The target was the cation tolerance protein CutA from Streptomycetaceae, with the sequence: MTDHVIVLTTVDSQDAARRLSRSAVEANLAASGQVTGPIDTTYRHLGEVREGTEWQVTFRTAQDRRVSLEEHLVAEHPYDSPEVLTFGIDAGRAEHLAWITRSTR

The starting design was a 73-residue minibinder: GLEAVRAELAELDAIFRDYLAAKAFHNSIRRNFGGEPARIAAETHERRLGKGRPVLARKVELNDRRRELEAQQ

A model of the two together, with the target as the first chain:
């Protein structure tokens, strides 16, 4: 299990993405949140291919904050069942990884 | 001690699950109705967020405490 993770969530407005990013950092649940968008999304729903426009928020945080960050995002997200995905950070500069840890204490 | 911390976390987990169920219900009302019902559902959701945030903050504190106690074993 890696000590640092990237957590992703996606939402259909820039304002909501900005709010999710800001609130997680303010709560010390993430060291940073990056909003990317607009992005074109293609997905299958009820047997049909659909398209939409969304904004993605990418967080860097410590592994011991992952569950709390997930709960925060689910609670604050406008969707009922939001996408919240976690990826381990296999390696990075030691000083940057330490910064992620310090920023979530 | 550790048993007490784990017990409180379990209680807060249950409260959080109830919050998520309520959120889904209010979102359903907002999607399916307009006007006054949608406005009331939005206001109700905002009130529940205000009450839910202290639960999440407490869970963070207790998870930190649990990890500390487990490390002392």
């Amino acid at each position: 299990m890696t000590d640092h993770v990237i957590v992703l969530t996606t939402v259909d407005s820039q304002d909501a993405a900005r709010r999710l990013s800001r609130s997680a950092v303010e709560a010390n649940l993430a060291a940073s949140g990056q909003v990317t968008g607009p992005i074109d999304t293609t997905y299958r729903h009820l047997g049909e291919v659909r398209e939409g426009t969304e904004w993605q928020v990418t967080f860097r945080t410590a592994q011991d904050r992952r569950v709390s960050l997930e709960e925060h995002l689910v609670a604050e997200h406008p969707y009922d069942s939001p996408e919240v995905l976690t990826f381990g950070i296999d390696a990075g500069r030691a000083e940057h990884l330490a910064w992620i840890t310090r920023s979530t204490r | 001690g550790l048993e007490a911390v784990r017990a409180e976390l379990a209680e807060l987990d249950a409260i959080f699950r109830d919050y998520l169920a309520a959120k889904a219900f209010h979102n359903s009302i907002r999607r399916n109705f307009g006007g006054e019902p949608a406005r009331i559902a939005a206001e109700t959701h905002e009130r529940r967020l205000g009450k839910g945030r202290p639960v999440l903050a407490r869970k963070v504190e207790l998870n930190d405490r649990r990890r500390e106690l487990e490390a002392q074993q």

The site comprised a helical stretch of the target from Asp64 to Glu76, the following loop from His77 to Asp80, and nearby Leu29. It was largely acidic, with a small nonpolar patch at Val74 and Ala75. All structures and binding outcomes described here were computed by a predictive model, and none was measured.

In the binder's first helix, Phe16, Tyr19 and Leu20 covered the nonpolar patch, Lys23 hydrogen-bonded to the target backbone, and Asn27 and Arg31 held target Asp80. In its second helix, Arg53, Lys59 and Asp64 formed salt bridges with target Glu76, Glu71 and Arg65, respectively. Each candidate introduced replacements into the current lead, the best binder up to that point.

The first candidate was Ala24Val/Asn27Ser. Binder Ala24 had grazed target Asp80, while Asn27 lay against it and donated a hydrogen bond. The candidate ranked worse than the starting design and was dropped. It could not be placed reliably on the target, perhaps because serine was too short to keep the bond or because valine crowded the loop.

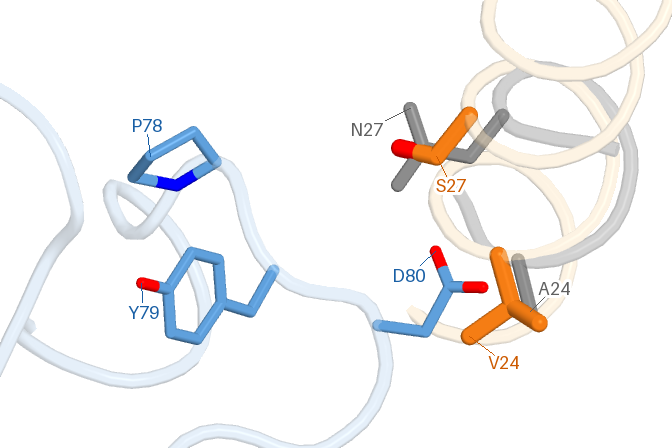
Ala24Val/Asn27Ser is shown near target Pro78, Tyr79 and Asp80, with old side chains in gray, new ones in orange and target residues in blue. These views use one predicted model apiece and draw its polar contacts as dashes; the text follows the consensus of the predictions, so the two can differ.

Leu12Gly/Phe16Tyr changed a leucine with no stable target contact and a phenylalanine that rested on target Glu71 and Ala75. The pair came out ahead in the prediction and became the current lead. Tyr16 stayed against target Glu71 and hydrogen-bonded to its backbone, while Gly12 remained out of contact. The added hydroxyl plausibly anchored the ring, although neither replacement was tested alone.

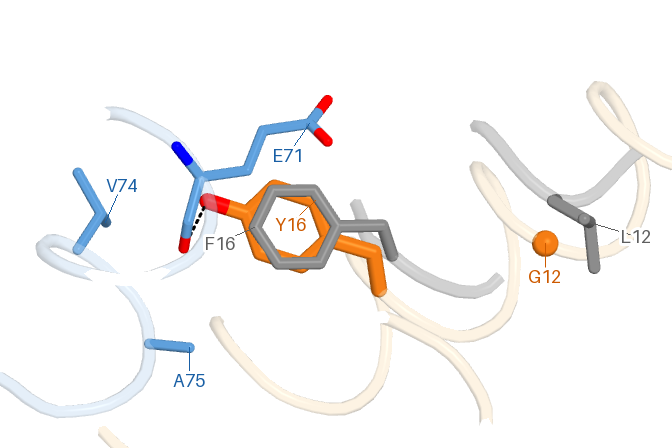
Leu12Gly/Phe16Tyr is shown with target Glu71, Val74 and Ala75.

Ala24Lys/Asn63Lys altered two residues that only brushed target Asp80 and Ser68, respectively. It was computed to be strongly unfavorable, and no dependable binding arrangement emerged. Extra positive charge was apparently not enough to improve the fit to this acidic surface.

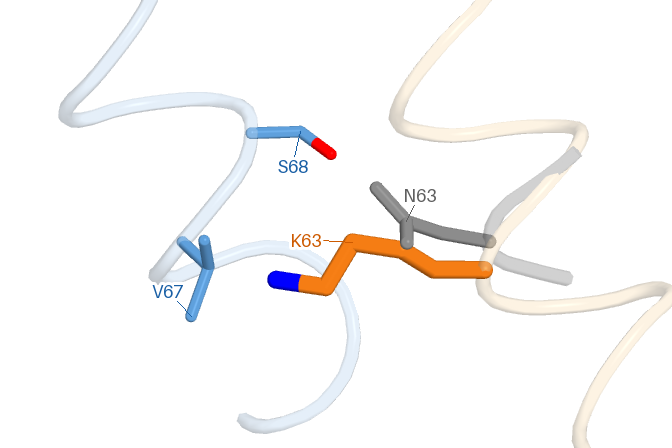
Asn63Lys is overlaid on the earlier design's pose beside target Val67 and Ser68.

In Ala24Lys/Asn27Gln, both original residues faced target Asp80, and Asn27 hydrogen-bonded to it and to the backbone of target Pro78. This candidate ranked far worse than the current lead. Its position on the target was uncertain, but glutamine's extra methylene may have pushed the amide out of register with its partners.

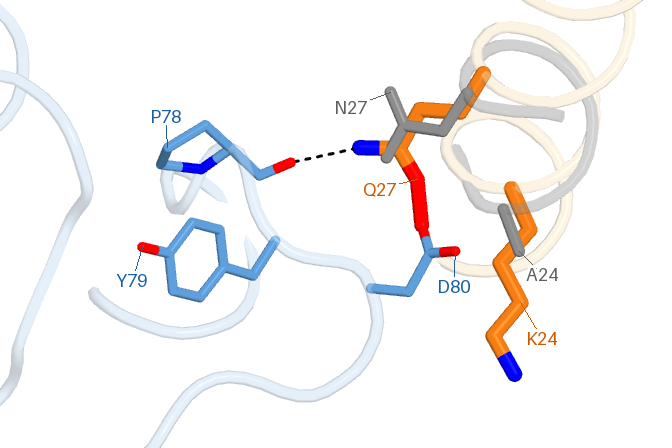
Ala24Lys/Asn27Gln is shown with target Pro78, Tyr79 and Asp80.

Asp64Glu/Arg67Lys preserved both charges near the end of the second helix. Binder Asp64 had paired with target Arg65, and binder Arg67 had lain against target Asp64 and bonded to its backbone. The candidate came out far behind in the prediction, without a well-defined complex. Side-chain length and shape probably mattered here in addition to charge.

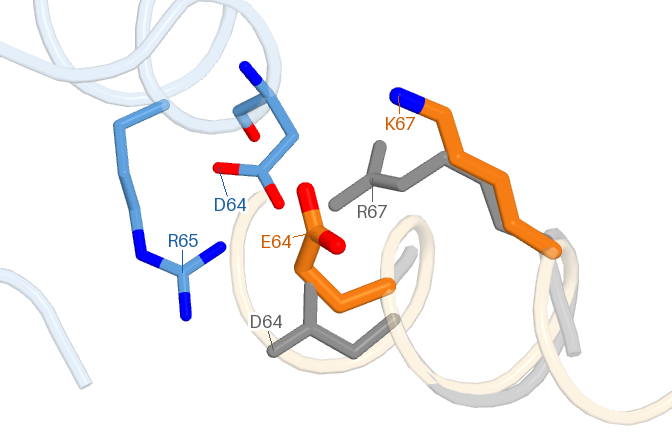
Asp64Glu/Arg67Lys is overlaid on the earlier design's pose beside target Asp64 and Arg65.

Tyr16Val/Leu20Met exchanged the ring bonded to target Glu71 and the leucine resting on target Val74. The result was computed to be highly unfavorable, and the binder had no reliable placement. Valine cannot supply tyrosine's reach or hydroxyl, and flexible methionine may have covered the patch less snugly.

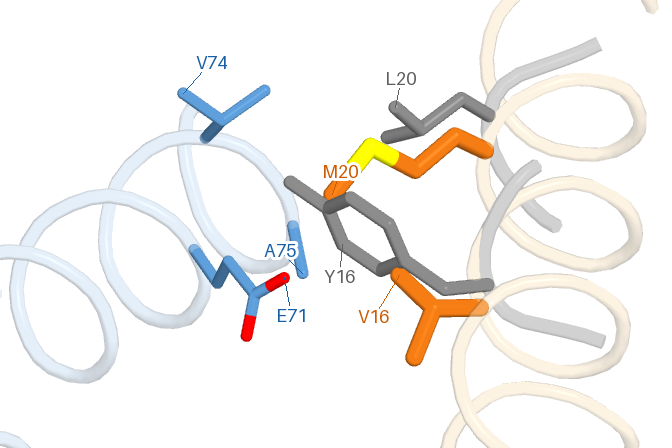
Tyr16Val/Leu20Met is shown with target Glu71, Val74 and Ala75.

His45Leu replaced a second-helix residue that made no lasting contact with the target. It ranked better and was carried forward. Leu45 made no such contact either, so the interface did not explain the gain. Leucine favors helices and may have steadied the binder's own fold.

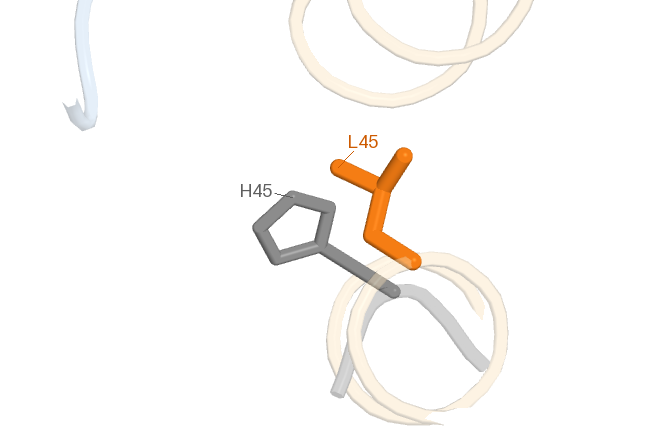
His45Leu is shown with no target residue close enough to be drawn.

Arg31Met/Arg53Glu changed the arginines that formed salt bridges with target Asp80 and Glu76. The prediction put it far behind the current lead and gave no trustworthy complex. Neither new side chain could pair with a carboxylate in that way, and Glu53 probably repelled target Glu76.

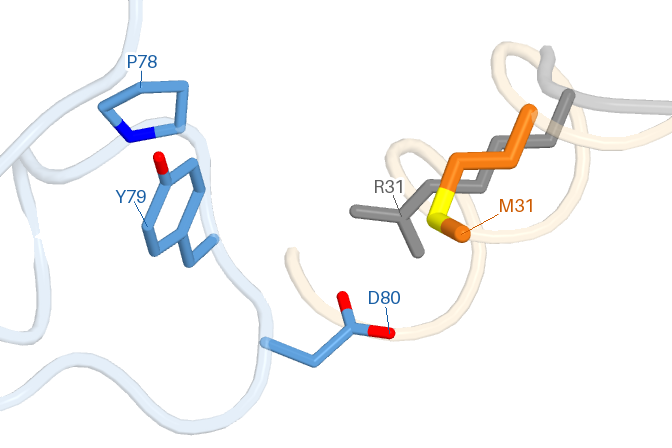
Arg31Met is overlaid on the earlier design's pose beside target Pro78, Tyr79 and Asp80.

Lys51Asp reversed the charge of a second-helix residue with no consistent target partner. It ranked far worse, and its binding geometry was unresolved. No lost contact accounted for this. Aspartate may have weakened the helix or made the binder less complementary in charge to the acidic site.

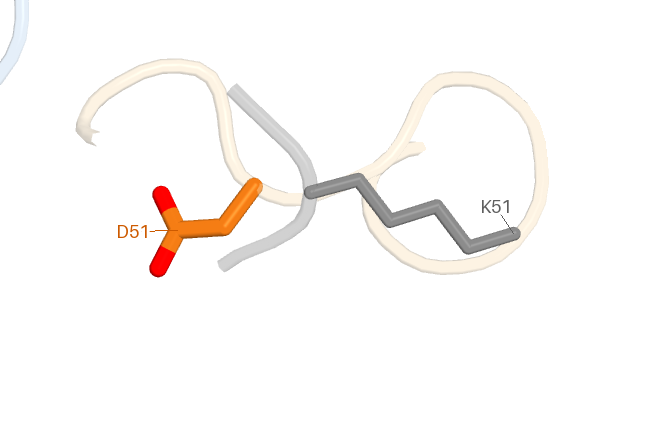
Lys51Asp is overlaid on the earlier design's pose, with no target residue near enough to draw.

Ala24Lys was next made alone, at the alanine that skimmed target Asp80. It ranked about level with the current lead and was not retained. Lys24 settled against target Asp80 while binder Asn27 lost its packing there, suggesting that one contact had been traded for another.

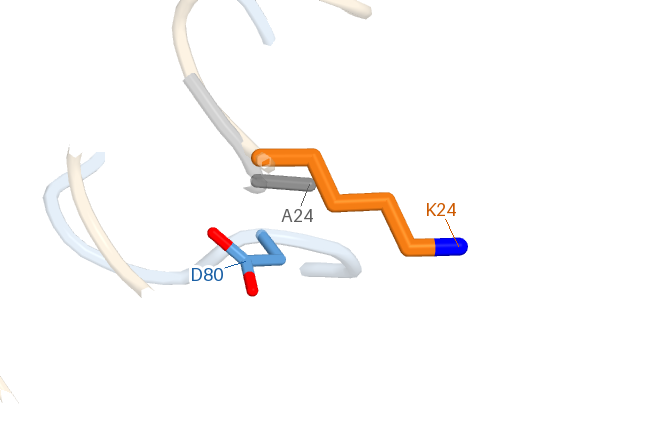
Ala24Lys is shown with target Asp80.

Asn63Tyr put an aromatic ring where asparagine had made slight contact with target Ser68. The replacement was computed to be strongly unfavorable and was set aside. Tyr63 nevertheless lay against target Val67 and Glu71 and hydrogen-bonded to the latter, while binder Val60 met target Ser68. These added contacts did not explain the result.

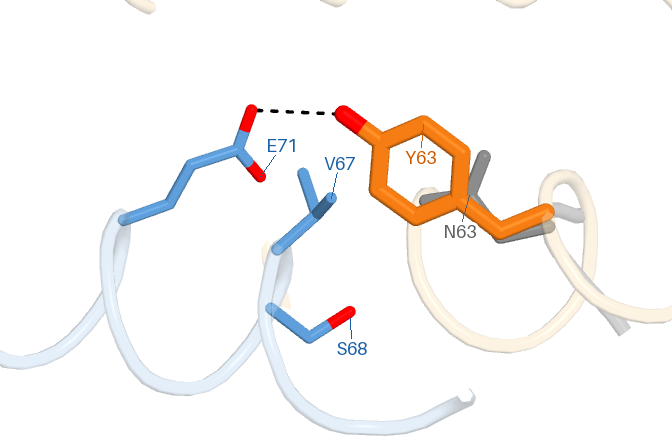
Asn63Tyr is shown with target Val67, Ser68 and Glu71.

Leu20Tyr/Leu56Arg replaced one leucine seated on target Val74 and another lightly touching target Glu71, His72 and Ala75. It came out far behind in the prediction, with no credible placement. The larger, more polar side chains may not have fitted between the binder and the target helix.

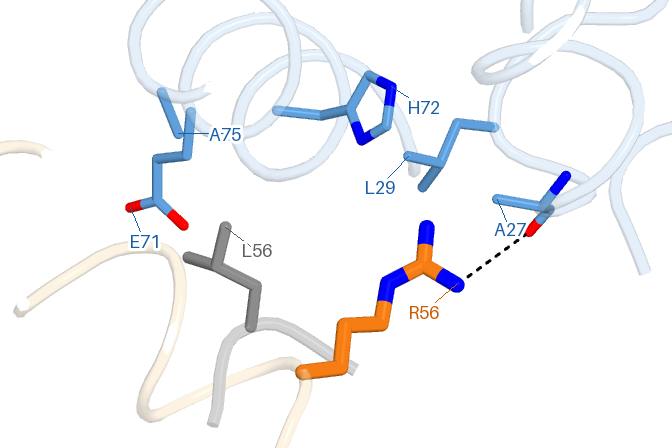
Leu56Arg is shown with target Ala27, Leu29, Glu71, His72 and Ala75.

Asn27Met/Lys59Arg altered the amide bonded to target Pro78 and Asp80 and the lysine paired with target Glu71. The candidate ranked far worse, and its contacts could not be assigned. Methionine's inability to donate those hydrogen bonds was a likely cause, though the bulkier arginine could have contributed.

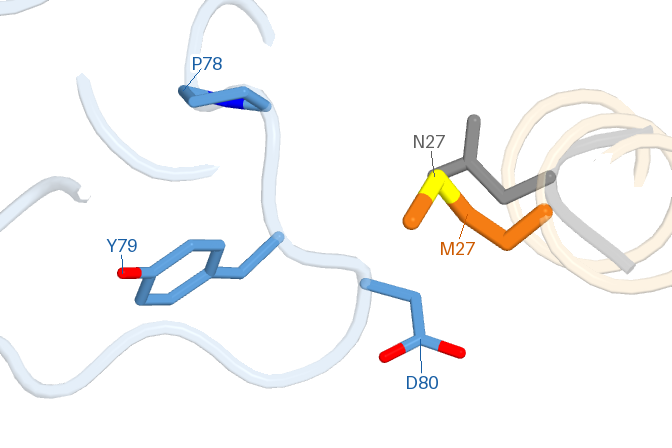
Asn27Met is shown with target Pro78, Tyr79 and Asp80.

Asn27Gln/Leu49Arg changed the same loop-binding asparagine and a leucine lying across target Ala75 and Glu76. This combination was computed to be highly unfavorable and yielded no convincing complex. A misplaced amide, the loss of nonpolar packing, or both could have been responsible.

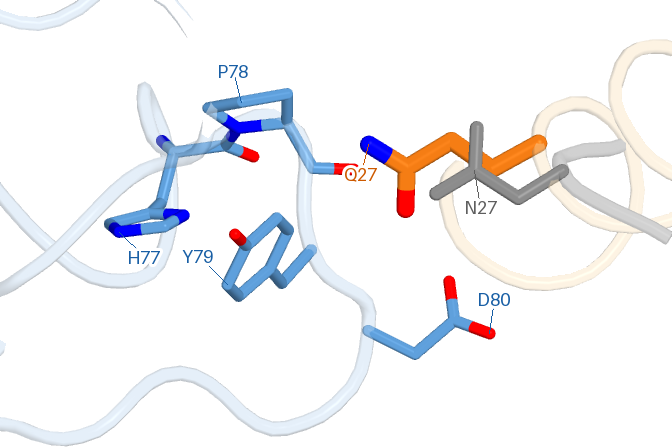
Asn27Gln is overlaid on the earlier design's pose beside target His77, Pro78, Tyr79 and Asp80.

Ala24Lys/Asn63Tyr combined replacements at the two residues that grazed target Asp80 and Ser68. Together they came out ahead in the prediction and gave the new current lead. Lys24 rested on target Asp80, and Tyr63 covered target Val67 and Glu71, with a hydrogen bond to the glutamate. Both had made the same contacts singly, when one was neutral and the other ranked far worse. The benefit therefore seemed to depend on the pairing, for reasons the contacts did not reveal.

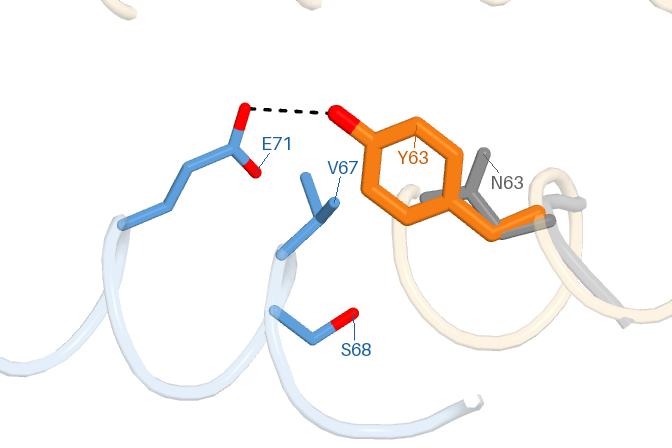
Asn63Tyr is shown with target Val67, Ser68 and Glu71.

Tyr16Lys/Leu49Asn replaced the ring lying on target Glu71 and the leucine covering target Ala75 and Glu76. It ranked far worse, leaving the binder's position in doubt. Lysine could in principle have paired with the glutamate, but the loss of nonpolar surface on both binder helices probably mattered more.

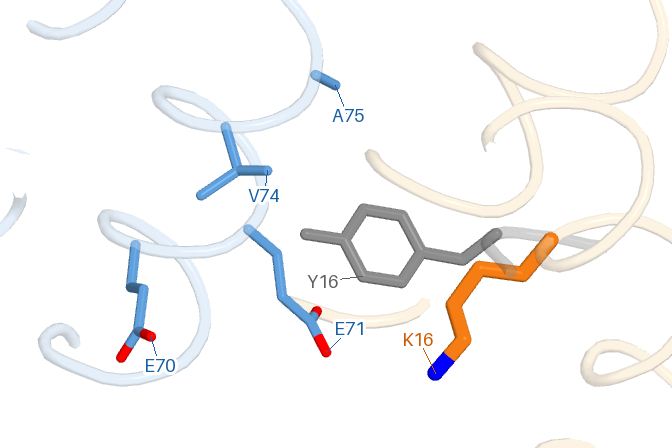
Tyr16Lys is overlaid on the earlier design's pose beside target Glu70, Glu71, Val74 and Ala75.

His26Leu/Gly52Ile changed one residue in each helix, neither in sustained contact with the target. It was computed to be strongly favorable and was kept. Leu26 stayed off the interface, and Ile52 just reached target Ala75. Binder Leu56 now sat against target Glu71, while Asn27 lost its packing on target Asp80 but kept its hydrogen bonds. Such modest shifts suggested a gain in helix stability or internal packing, which could not be assigned to either replacement alone.

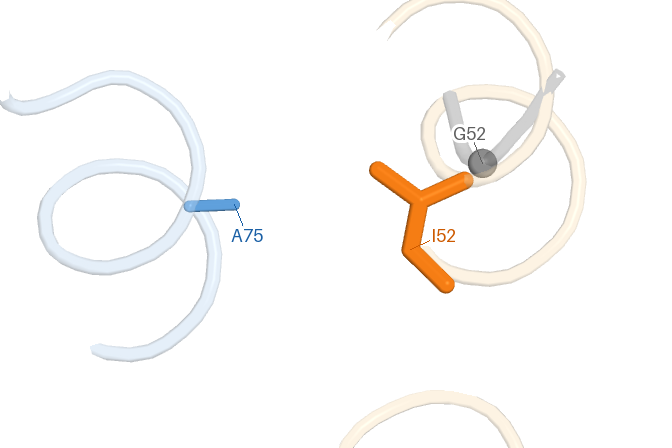
Gly52Ile is shown with target Ala75.

This candidate was the best overall, carrying Leu12Gly/Phe16Tyr/Ala24Lys/His26Leu/His45Leu/Gly52Ile/Asn63Tyr. It ranked far better than the starting design, and its interface was predicted with confidence.

Its sequence was: GLEAVRAELAEGDAIYRDYLAAKKFLNSIRRNFGGEPARIAAETLERRLGKIRPVLARKVELYDRRRELEAQQ

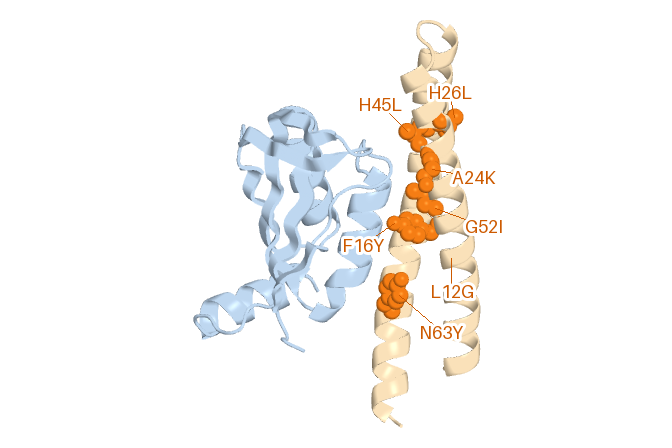
The final complex is shown with the target in pale blue, the binder in pale orange and the side chains that differ from the start as orange spheres.

Overall, the predictions favored a nonpolar center bordered by well-placed polar groups. At the center, binder Tyr16 and Tyr19 combined ring packing with hydrogen bonds to the backbone of target Glu71 and Ala75, while Leu20, Leu49 and Leu56 fitted against the target helix. Binder Lys23 bonded to the backbone of target Val74, His77 and Tyr79, and the short amide of Asn27 linked target Pro78 and Asp80. Basic residues at binder positions 31, 53 and 59 met target Asp80, Glu76 and Glu71, and binder Asp64 and Arg67 paired with target Arg65 and Asp64. Tyr19 and Lys23 were never varied, so the case for them rested on modelled contacts alone.

The predictions also favored binder Tyr63 when accompanied by Lys24, and nonpolar residues at position 45 and jointly at 26 and 52. They disfavored aspartate at 51 and every candidate that replaced Asn27, exchanged Tyr16 or the interface leucines, or altered a salt bridge, even with its charge preserved. Most of those replacements came in pairs, so the evidence against them applied more firmly to the combinations than to any single residue.